# Fitting an antibody Fv to a bacterial heme-binding protein

A helix-borne methionine, its flexible nonpolar side chain touched by tyrosine, phenylalanine and valine from the starting antibody, marks our site. The target is a heme-binding protein from Pseudomonadota, and the binder is an antibody Fv. All structures and outcomes here are computed predictions, untested by experiment.

Target: MMTLTLEQARRAVDCALELADTRYTQRPLSAAVCDAHGELLSFARMDNAKLLTIELTQRKARTSSRLGCTTQAFLQRLQKESLDISYFADPRFTALPGGVPILHNGKCLGAVAVGGLSAQEDHDAAMAVAECLLKEIAE

Starting Fv: VH: QVQLVQSGAEVKKPGSSVKVSCKASGGNFLYSLFSWVRQAPGQGLEWMGGIFPVDGVTNYAQKFQGRVTITADESSAYMELSSLRSEDTAVYYCATFKYRVDNTADNYWGQGTLVTVSS VL: DIQMTQSPSTLSASVGDRVTITCRASQNIFDYLAWYQQKPGKAPNLLIYKASNLQTGVPSRFSGSGSGTEFTLTISSLQPDDLATYYCQQLLFGPTFGQGTKVEVK

Modelled complex:
Amino acid sequence: MMTLTLEQARRAVDCALELADTRYTQRPLSAAVCDAHGELLSFARMDNAKLLTIELTQRKARTSSRLGCTTQAFLQRLQKESLDISYFADPRFTALPGGVPILHNGKCLGAVAVGGLSAQEDHDAAMAVAECLLKEIAE
Amino acid sequence: QVQLVQSGAEVKKPGSSVKVSCKASGGNFLYSLFSWVRQAPGQGLEWMGGIFPVDGVTNYAQKFQGRVTITADESSAYMELSSLRSEDTAVYYCATFKYRVDNTADNYWGQGTLVTVSS
Amino acid sequence: DIQMTQSPSTLSASVGDRVTITCRASQNIFDYLAWYQQKPGKAPNLLIYKASNLQTGVPSRFSGSGSGTEFTLTISSLQPDDLATYYCQQLLFGPTFGQGTKVEVK
């Protein structure tokens, strides 16, 4: 049974920190990686990142992992179906974009998340980090 | 090597619909944005809409909202344009674009699909 | 939609000339801008990504600059092979194109 390791999760967080430097110059972010159960494997916060992102970024990864979908798609579902997030019975869920599942051979291995940029940028950054991690798993 | 291969040319009557497919190979495209871009004869490039296969979330250019439907699976994207008019005669491209973590770019284009709308 | 406005629409220049094409975004797109070259009958080719980075295999006479809402593509010494139409594209949201600039070599 393939599972995300701590080493993979730490490298994924490092990918996010590199991305902040290369793509989002001078804009600090937070990054989180959860396992297939939605439990935290690794988290980092850049200097001067907004404190709000500490909890929110971890919740994005948790939500994405447990639902097997992006938090962007989850937000769209809630709006389209007129659902309340509390119906999902997890007080640590969030629908803010920026959580992305790690899908490999049709199986969700966990999720990565980014927080601290705009909603679209958080999503785009998390997508890049997820791909980075997937390439390491596939090698 | 990455390839985007599109379905063949189509001739359609006004009022009908067309569905163009795009199959990507030689890489993993689950986290990539698939875009549909058209170019009418003698005209510029016009972005129509796009989709991320991983989440199925679509975004459409305002001009095409209500007439275009984009769908995807893990390595393929599809674009359906309805209520065709002669002005919709164009070459339709699929394309993928993403920045890698090191901020280098992957950009790939399909060969284009000519759609001709005539009575 | 984010509007991208290119100028000029058509440009004619001699071999060896310095050519500049400009692109303006209707809102801040940071440096999420790409430049493409399209020759007749072919799909566009990426020249510049992230406003100023040269794509692999593109001649060094091409360069890009700008951020925010104003961007330029420069060809330092125009060559006959540069006969083409050039497009900017924003890549922040709903990746729209400029209307294009046709470059004719004299």

The methionine is target Met127. Binder residues are labelled heavy or light and numbered sequentially along each chain. Each round modifies the current lead, the best design so far.

## Round 1

Swapping in heavy Arg100→Lys + heavy Asn103→Gly is predicted to yield a stronger binder. In CDR-H3, arginine grazes target Leu19 and Arg23, while lysine grazes only Leu19. Glycine gives up asparagine's packing and hydrogen bond with target Thr22. Lost contacts do not explain a gain, though less crowding or a freer loop might. Both substitutions carry forward.

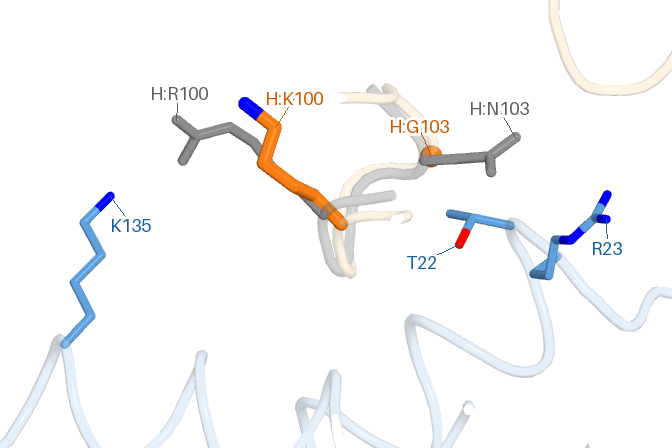
Heavy Arg100→Lys + Asn103→Gly near target Thr22, Arg23 and Lys135, with old side chains gray, new ones orange and target residues blue. Each close-up shows one of several predicted models, with close polar atoms joined by dashes; the discussion ignores those that don't recur across predictions.

## Round 2

Heavy Phe52→Tyr + light Asn53→Ser + light Phe93→Trp seems, in the model, to enhance affinity. Heavy Tyr52 in CDR-H2 stays against target Met127, adds packing on His123 and hydrogen-bonds to Asp124. The larger light Trp93 in CDR-L3 rests on target Gln120, which phenylalanine only brushes. Light position 53 has no steady contact either way. The aromatic changes are plausible contributors, but neither is tested alone. All three are kept.

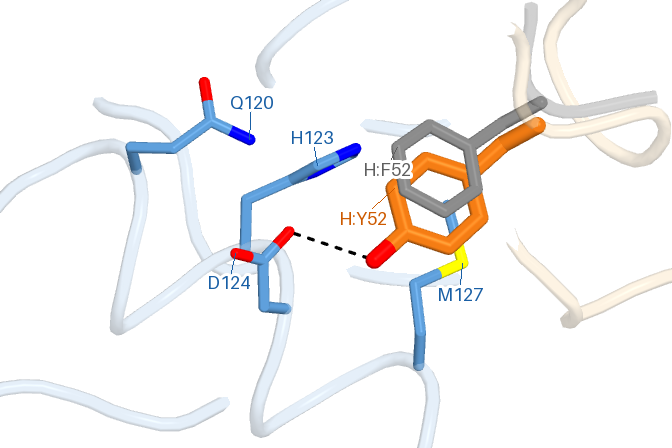
Heavy Phe52→Tyr beside target Gln120, His123, Asp124 and Met127.

## Round 3

Here heavy Tyr31→Ser + light Tyr32→Val + light Leu92→Trp lowers predicted binding. Heavy Tyr31 in CDR-H1 lies against target Val100, Met127, Ala130, Glu131 and Leu134, and hydrogen-bonds to the strand backbone at Pro101 and Leu103. Serine offers only a hydrogen bond to Glu131.

Light Val32 loses tyrosine's packing and its hydrogen bonds to target Arg27 and Glu121. Light Trp92 adds contact with target Ser118, but the pose shifts. Removing two well-seated rings probably outweighs that addition, and the lead stands.

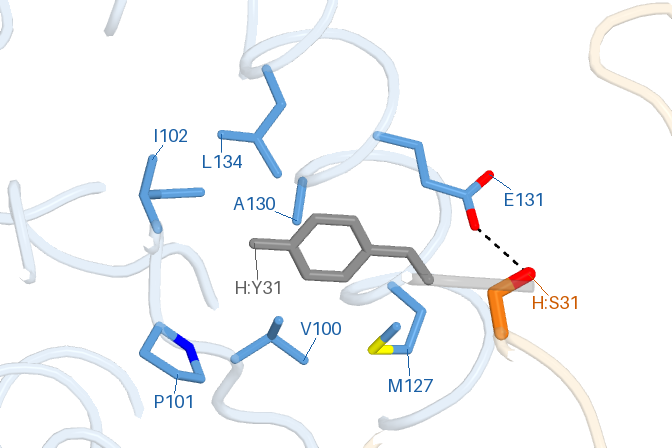
Heavy Tyr31→Ser among target Val100, Pro101, Met127, Glu131 and Leu134.

## Round 4

Once light Ile29→Val is made, the binder is expected to grip more loosely than the current lead. Neither residue makes steady target contact, so the cause is unclear. The missing methyl group may help support CDR-L1. Isoleucine stays.

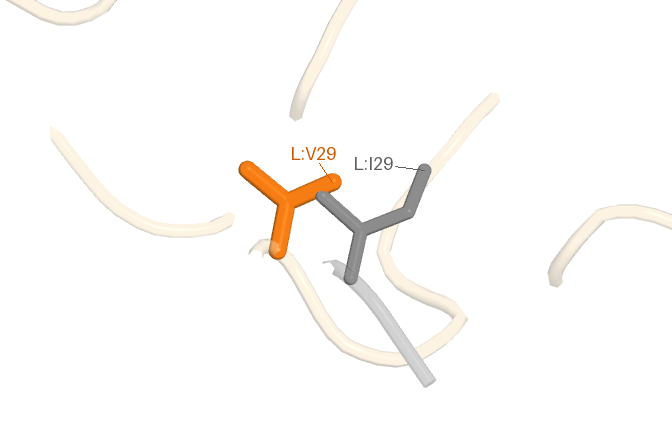
Light Ile29→Val, with no target residue close enough to draw.

## Round 5

Swapping in heavy Tyr31→Phe + heavy Ser32→Asp + heavy Tyr99→Trp leaves a far weaker predicted binder. Phe31 preserves the packing but lacks the hydroxyl that bonds to the target strand. Asp32 brings negative charge close to target Glu131, while Trp99 packs on target Arg23 as tyrosine does. Lost hydrogen bonds and charge repulsion could both contribute. Nothing is kept.

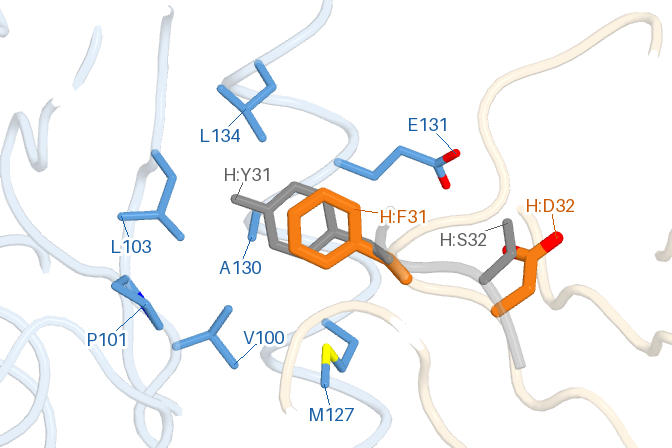
Heavy Tyr31→Phe + Ser32→Asp near target Pro101, Leu103, Met127 and Glu131.

## Round 6

Heavy Val57→Ala seems to enhance computed affinity. Valine packs on target Gln72, Ala73 and Gln76, whereas alanine only skims the last two. New packing appears nearby: heavy Leu30 on target Leu103, heavy Val54 on target Pro101, and heavy Asp55 on target Cys69. The smaller side chain may let CDR-H2 settle better, even though heavy Tyr52 loses its bond to target Asp124. This becomes the current lead.

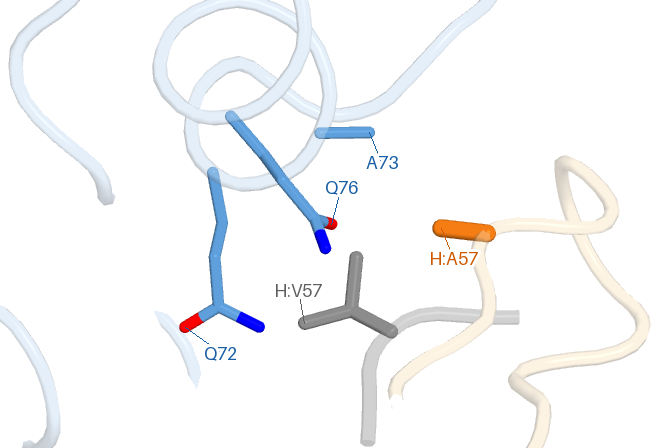
Heavy Val57→Ala facing target Gln72, Ala73 and Gln76.

## Round 7

Here heavy Asn28→Thr + heavy Ser32→Ala + light Gly94→Val lowers modelled binding. Thr28 hydrogen-bonds to target Glu131, which asparagine scarcely reaches. The other two positions have no steady contact before or after, but light Trp93 loses its packing on target Gln72. A branched residue replacing the neighbouring glycine may strain CDR-L3. The set is dropped.

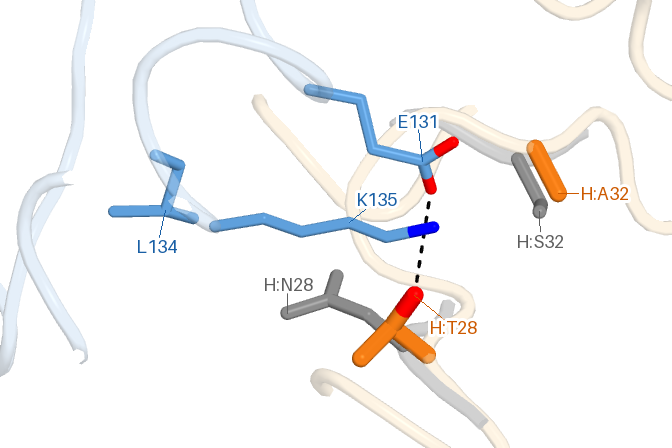
Heavy Asn28→Thr + Ser32→Ala near target Glu131, Leu134 and Lys135.

## Round 8

Once heavy Ser32→Ala + heavy Leu33→Lys is made, the predicted grip is looser than the current lead's. Both positions start without steady contact, and afterwards Ala32 merely grazes target Met127. Elsewhere, light Lys50 loses its salt bridge to target Glu121, while light Asp31 gains one to target Arg23. The effect may be indirect, through CDR-H1 shape. Neither substitution stays.

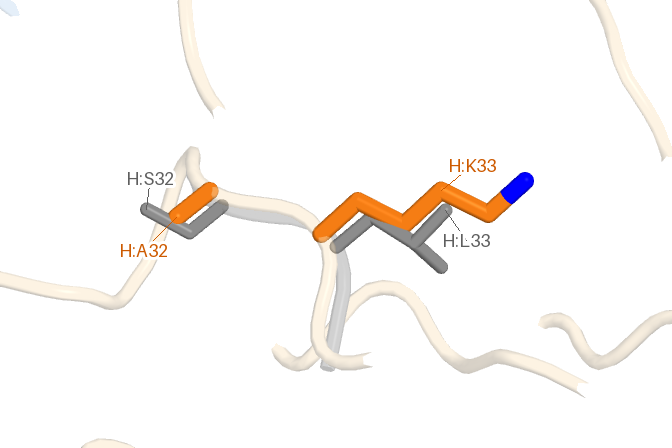
Heavy Ser32→Ala + Leu33→Lys, with no target residue within drawing range.

## Round 9

Swapping in heavy Asn28→Thr + light Gly94→Thr is expected to weaken the binder. Thr28 again bonds to target Glu131, and light position 94 remains out of steady contact. The bridge from light Lys50 to target Glu121 again disappears. Both branched replacements for Gly94 accompany losses, suggesting that this loop needs glycine's backbone freedom. The lead is unchanged.

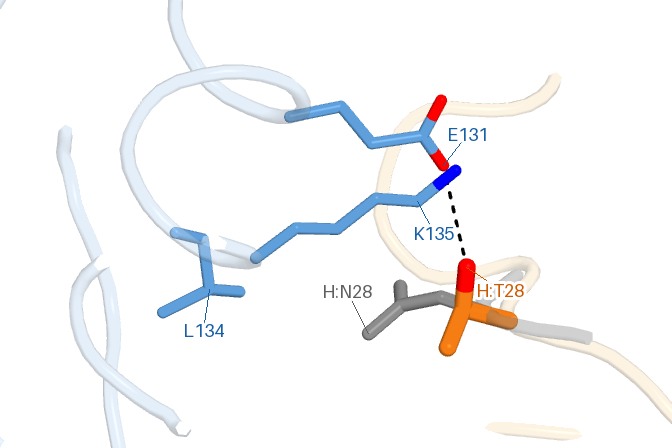
Heavy Asn28→Thr beside target Glu131, Leu134 and Lys135.

## Round 10

Heavy Asp55→Met + light Tyr49→Phe + light Lys50→Phe seems to diminish predicted affinity sharply. The model cannot place this variant reliably, so only the old contacts can guide us. Heavy Asp55 packs on target Cys69 and hydrogen-bonds to the backbone and side chain of Thr70. Light Lys50 pairs with target Glu121, and framework light Tyr49 brushes target Arg23. Nonpolar replacements cannot reproduce the polar links, a likely source of the loss. All are discarded.

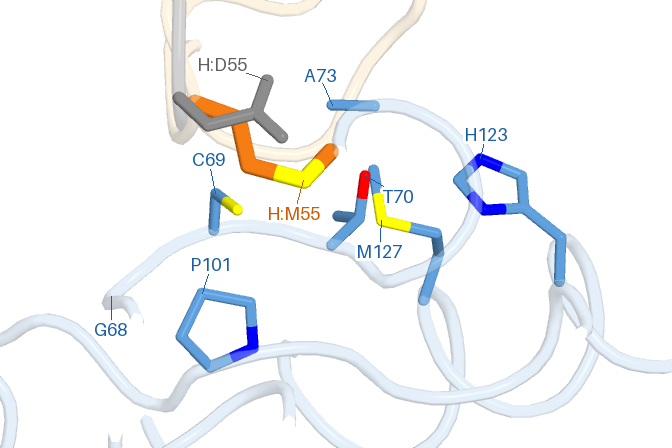
Heavy Asp55→Met laid onto the earlier design's pose, near target Gly68, Cys69 and Thr70.

## Round 11

Here heavy Asn28→Thr + heavy Asp106→Glu + light Leu91→Gln raises predicted binding. Thr28 bonds to target Glu131, heavy position 106 stays without steady contact, and light Gln91 newly brushes target Gln120. Light Lys50 also leaves the like-charged target Arg23. Since the Thr28 bond appears in two losing rounds too, it cannot decide the outcome by itself. All three carry forward.

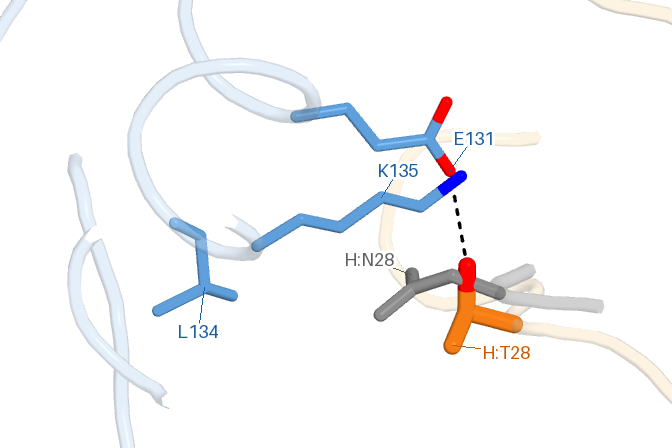
Heavy Asn28→Thr with target Glu131, Leu134 and Lys135.

## Round 12

Once heavy Tyr52→Phe + heavy Lys98→Arg + light Trp93→Gly is made, the modelled grip loosens. Phe52 still packs on target Met127, and Arg98 preserves the salt bridge to target Glu131. Gly93, however, loses tryptophan's packing on target Gln72 and its backbone hydrogen bond to Gln120, making it the likeliest cause. The lead stands.

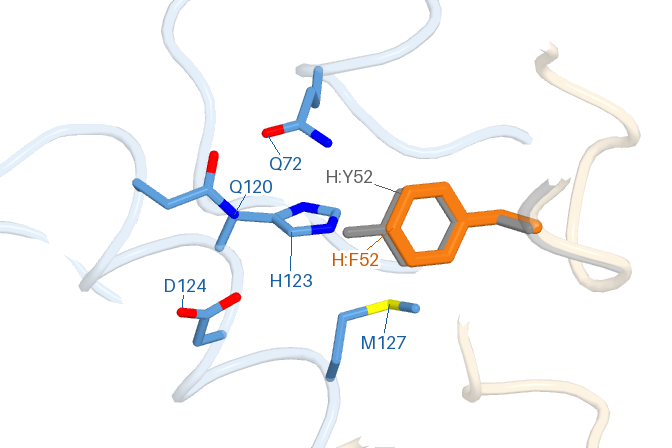
Heavy Tyr52→Phe near target His123, Asp124 and Met127.

## Round 13

Swapping in light Phe30→Asn + light Trp93→Tyr gives a weaker predicted binder. Asn30 loses the ring's contact with target Ser118, and Tyr93 holds neither target Gln72 nor Gln120. Tryptophan's larger surface may be needed here, though the two losses cannot be separated. Neither substitution is kept.

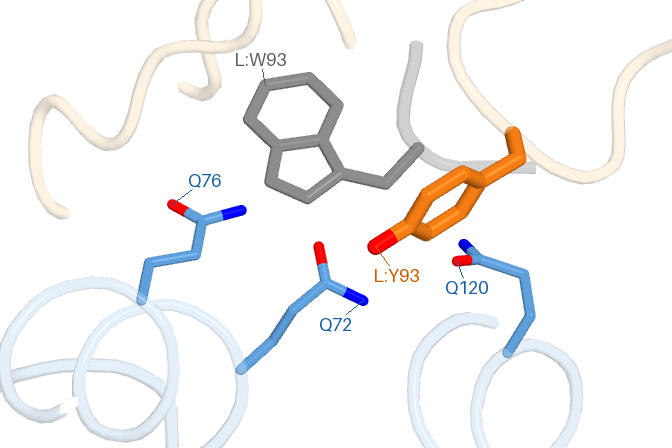
Light Trp93→Tyr near target Gln72, Gln76 and Gln120.

## Round 14

Heavy Val54→Gly + heavy Asn59→His + light Tyr49→Phe seems to diminish computed affinity greatly. Val54 packs on target Leu103 and Met127, while glycine only grazes Leu103, probably leaving a nonpolar gap. His59 brushes target Gln72 as well as Gln76, and light Phe49 loses a faint contact with target Arg23. Tyr49→Phe also features in round 10's large loss, so it may share responsibility. The set is dropped.

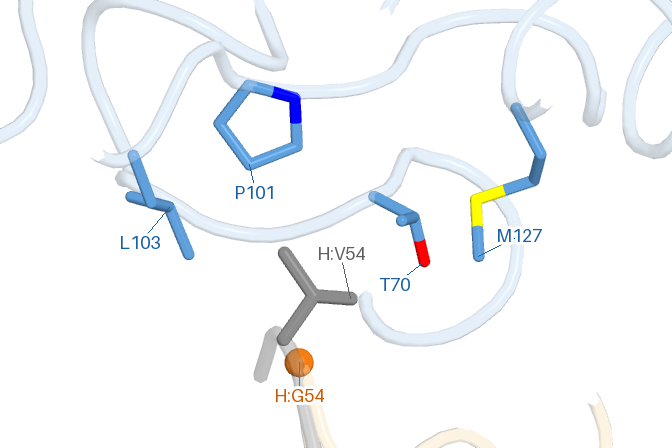
Heavy Val54→Gly near target Thr70, Pro101, Leu103 and Met127.

## What this target asks of a binder

The best design is the round 11 lead, predicted to bind far better than the start, with a confidently modelled interface.

Final Fv: VH: QVQLVQSGAEVKKPGSSVKVSCKASGGTFLYSLFSWVRQAPGQGLEWMGGIYPVDGATNYAQKFQGRVTITADESSAYMELSSLRSEDTAVYYCATFKYKVDGTAENYWGQGTLVTVSS VL: DIQMTQSPSTLSASVGDRVTITCRASQNIFDYLAWYQQKPGKAPNLLIYKASSLQTGVPSRFSGSGSGTEFTLTISSLQPDDLATYYCQQQLWGPTFGQGTKVEVK

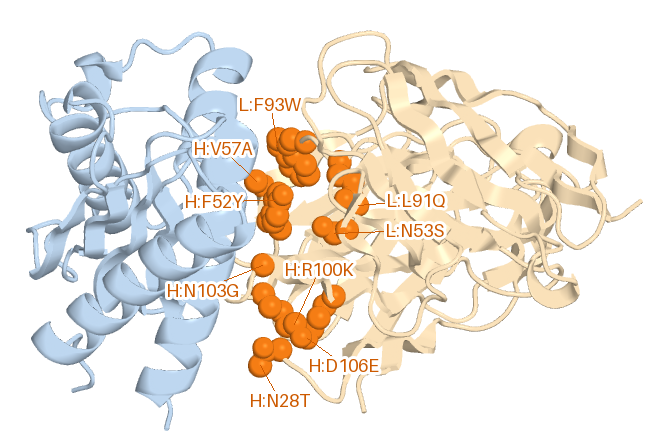
The final complex, with the target pale blue, the binder pale orange and side chains that differ from the start as orange spheres.

The predictions favor nonpolar cover around target Met127, supplied by heavy Tyr31, an aromatic ring at heavy 52 and heavy Val54. Tyrosine suits heavy 31 because its hydroxyl also reaches the target strand. Polar partners surround this patch: heavy Asp55 for target Thr70, heavy Thr28 and Lys98 for target Glu131, and light Lys50 for target Glu121. Light Tyr32 and Trp93 provide broad rings around target Gln120, while heavy 57 does better with alanine than valine.

Although most substitutions are tested in groups, the predictions argue against shrinking the contacting rings or heavy Val54, placing acid near target Glu131, and making the charged anchors nonpolar. They also favor leaving light Ile29, Tyr49 and Gly94 and heavy Ser32 alone, despite their having little or no target contact.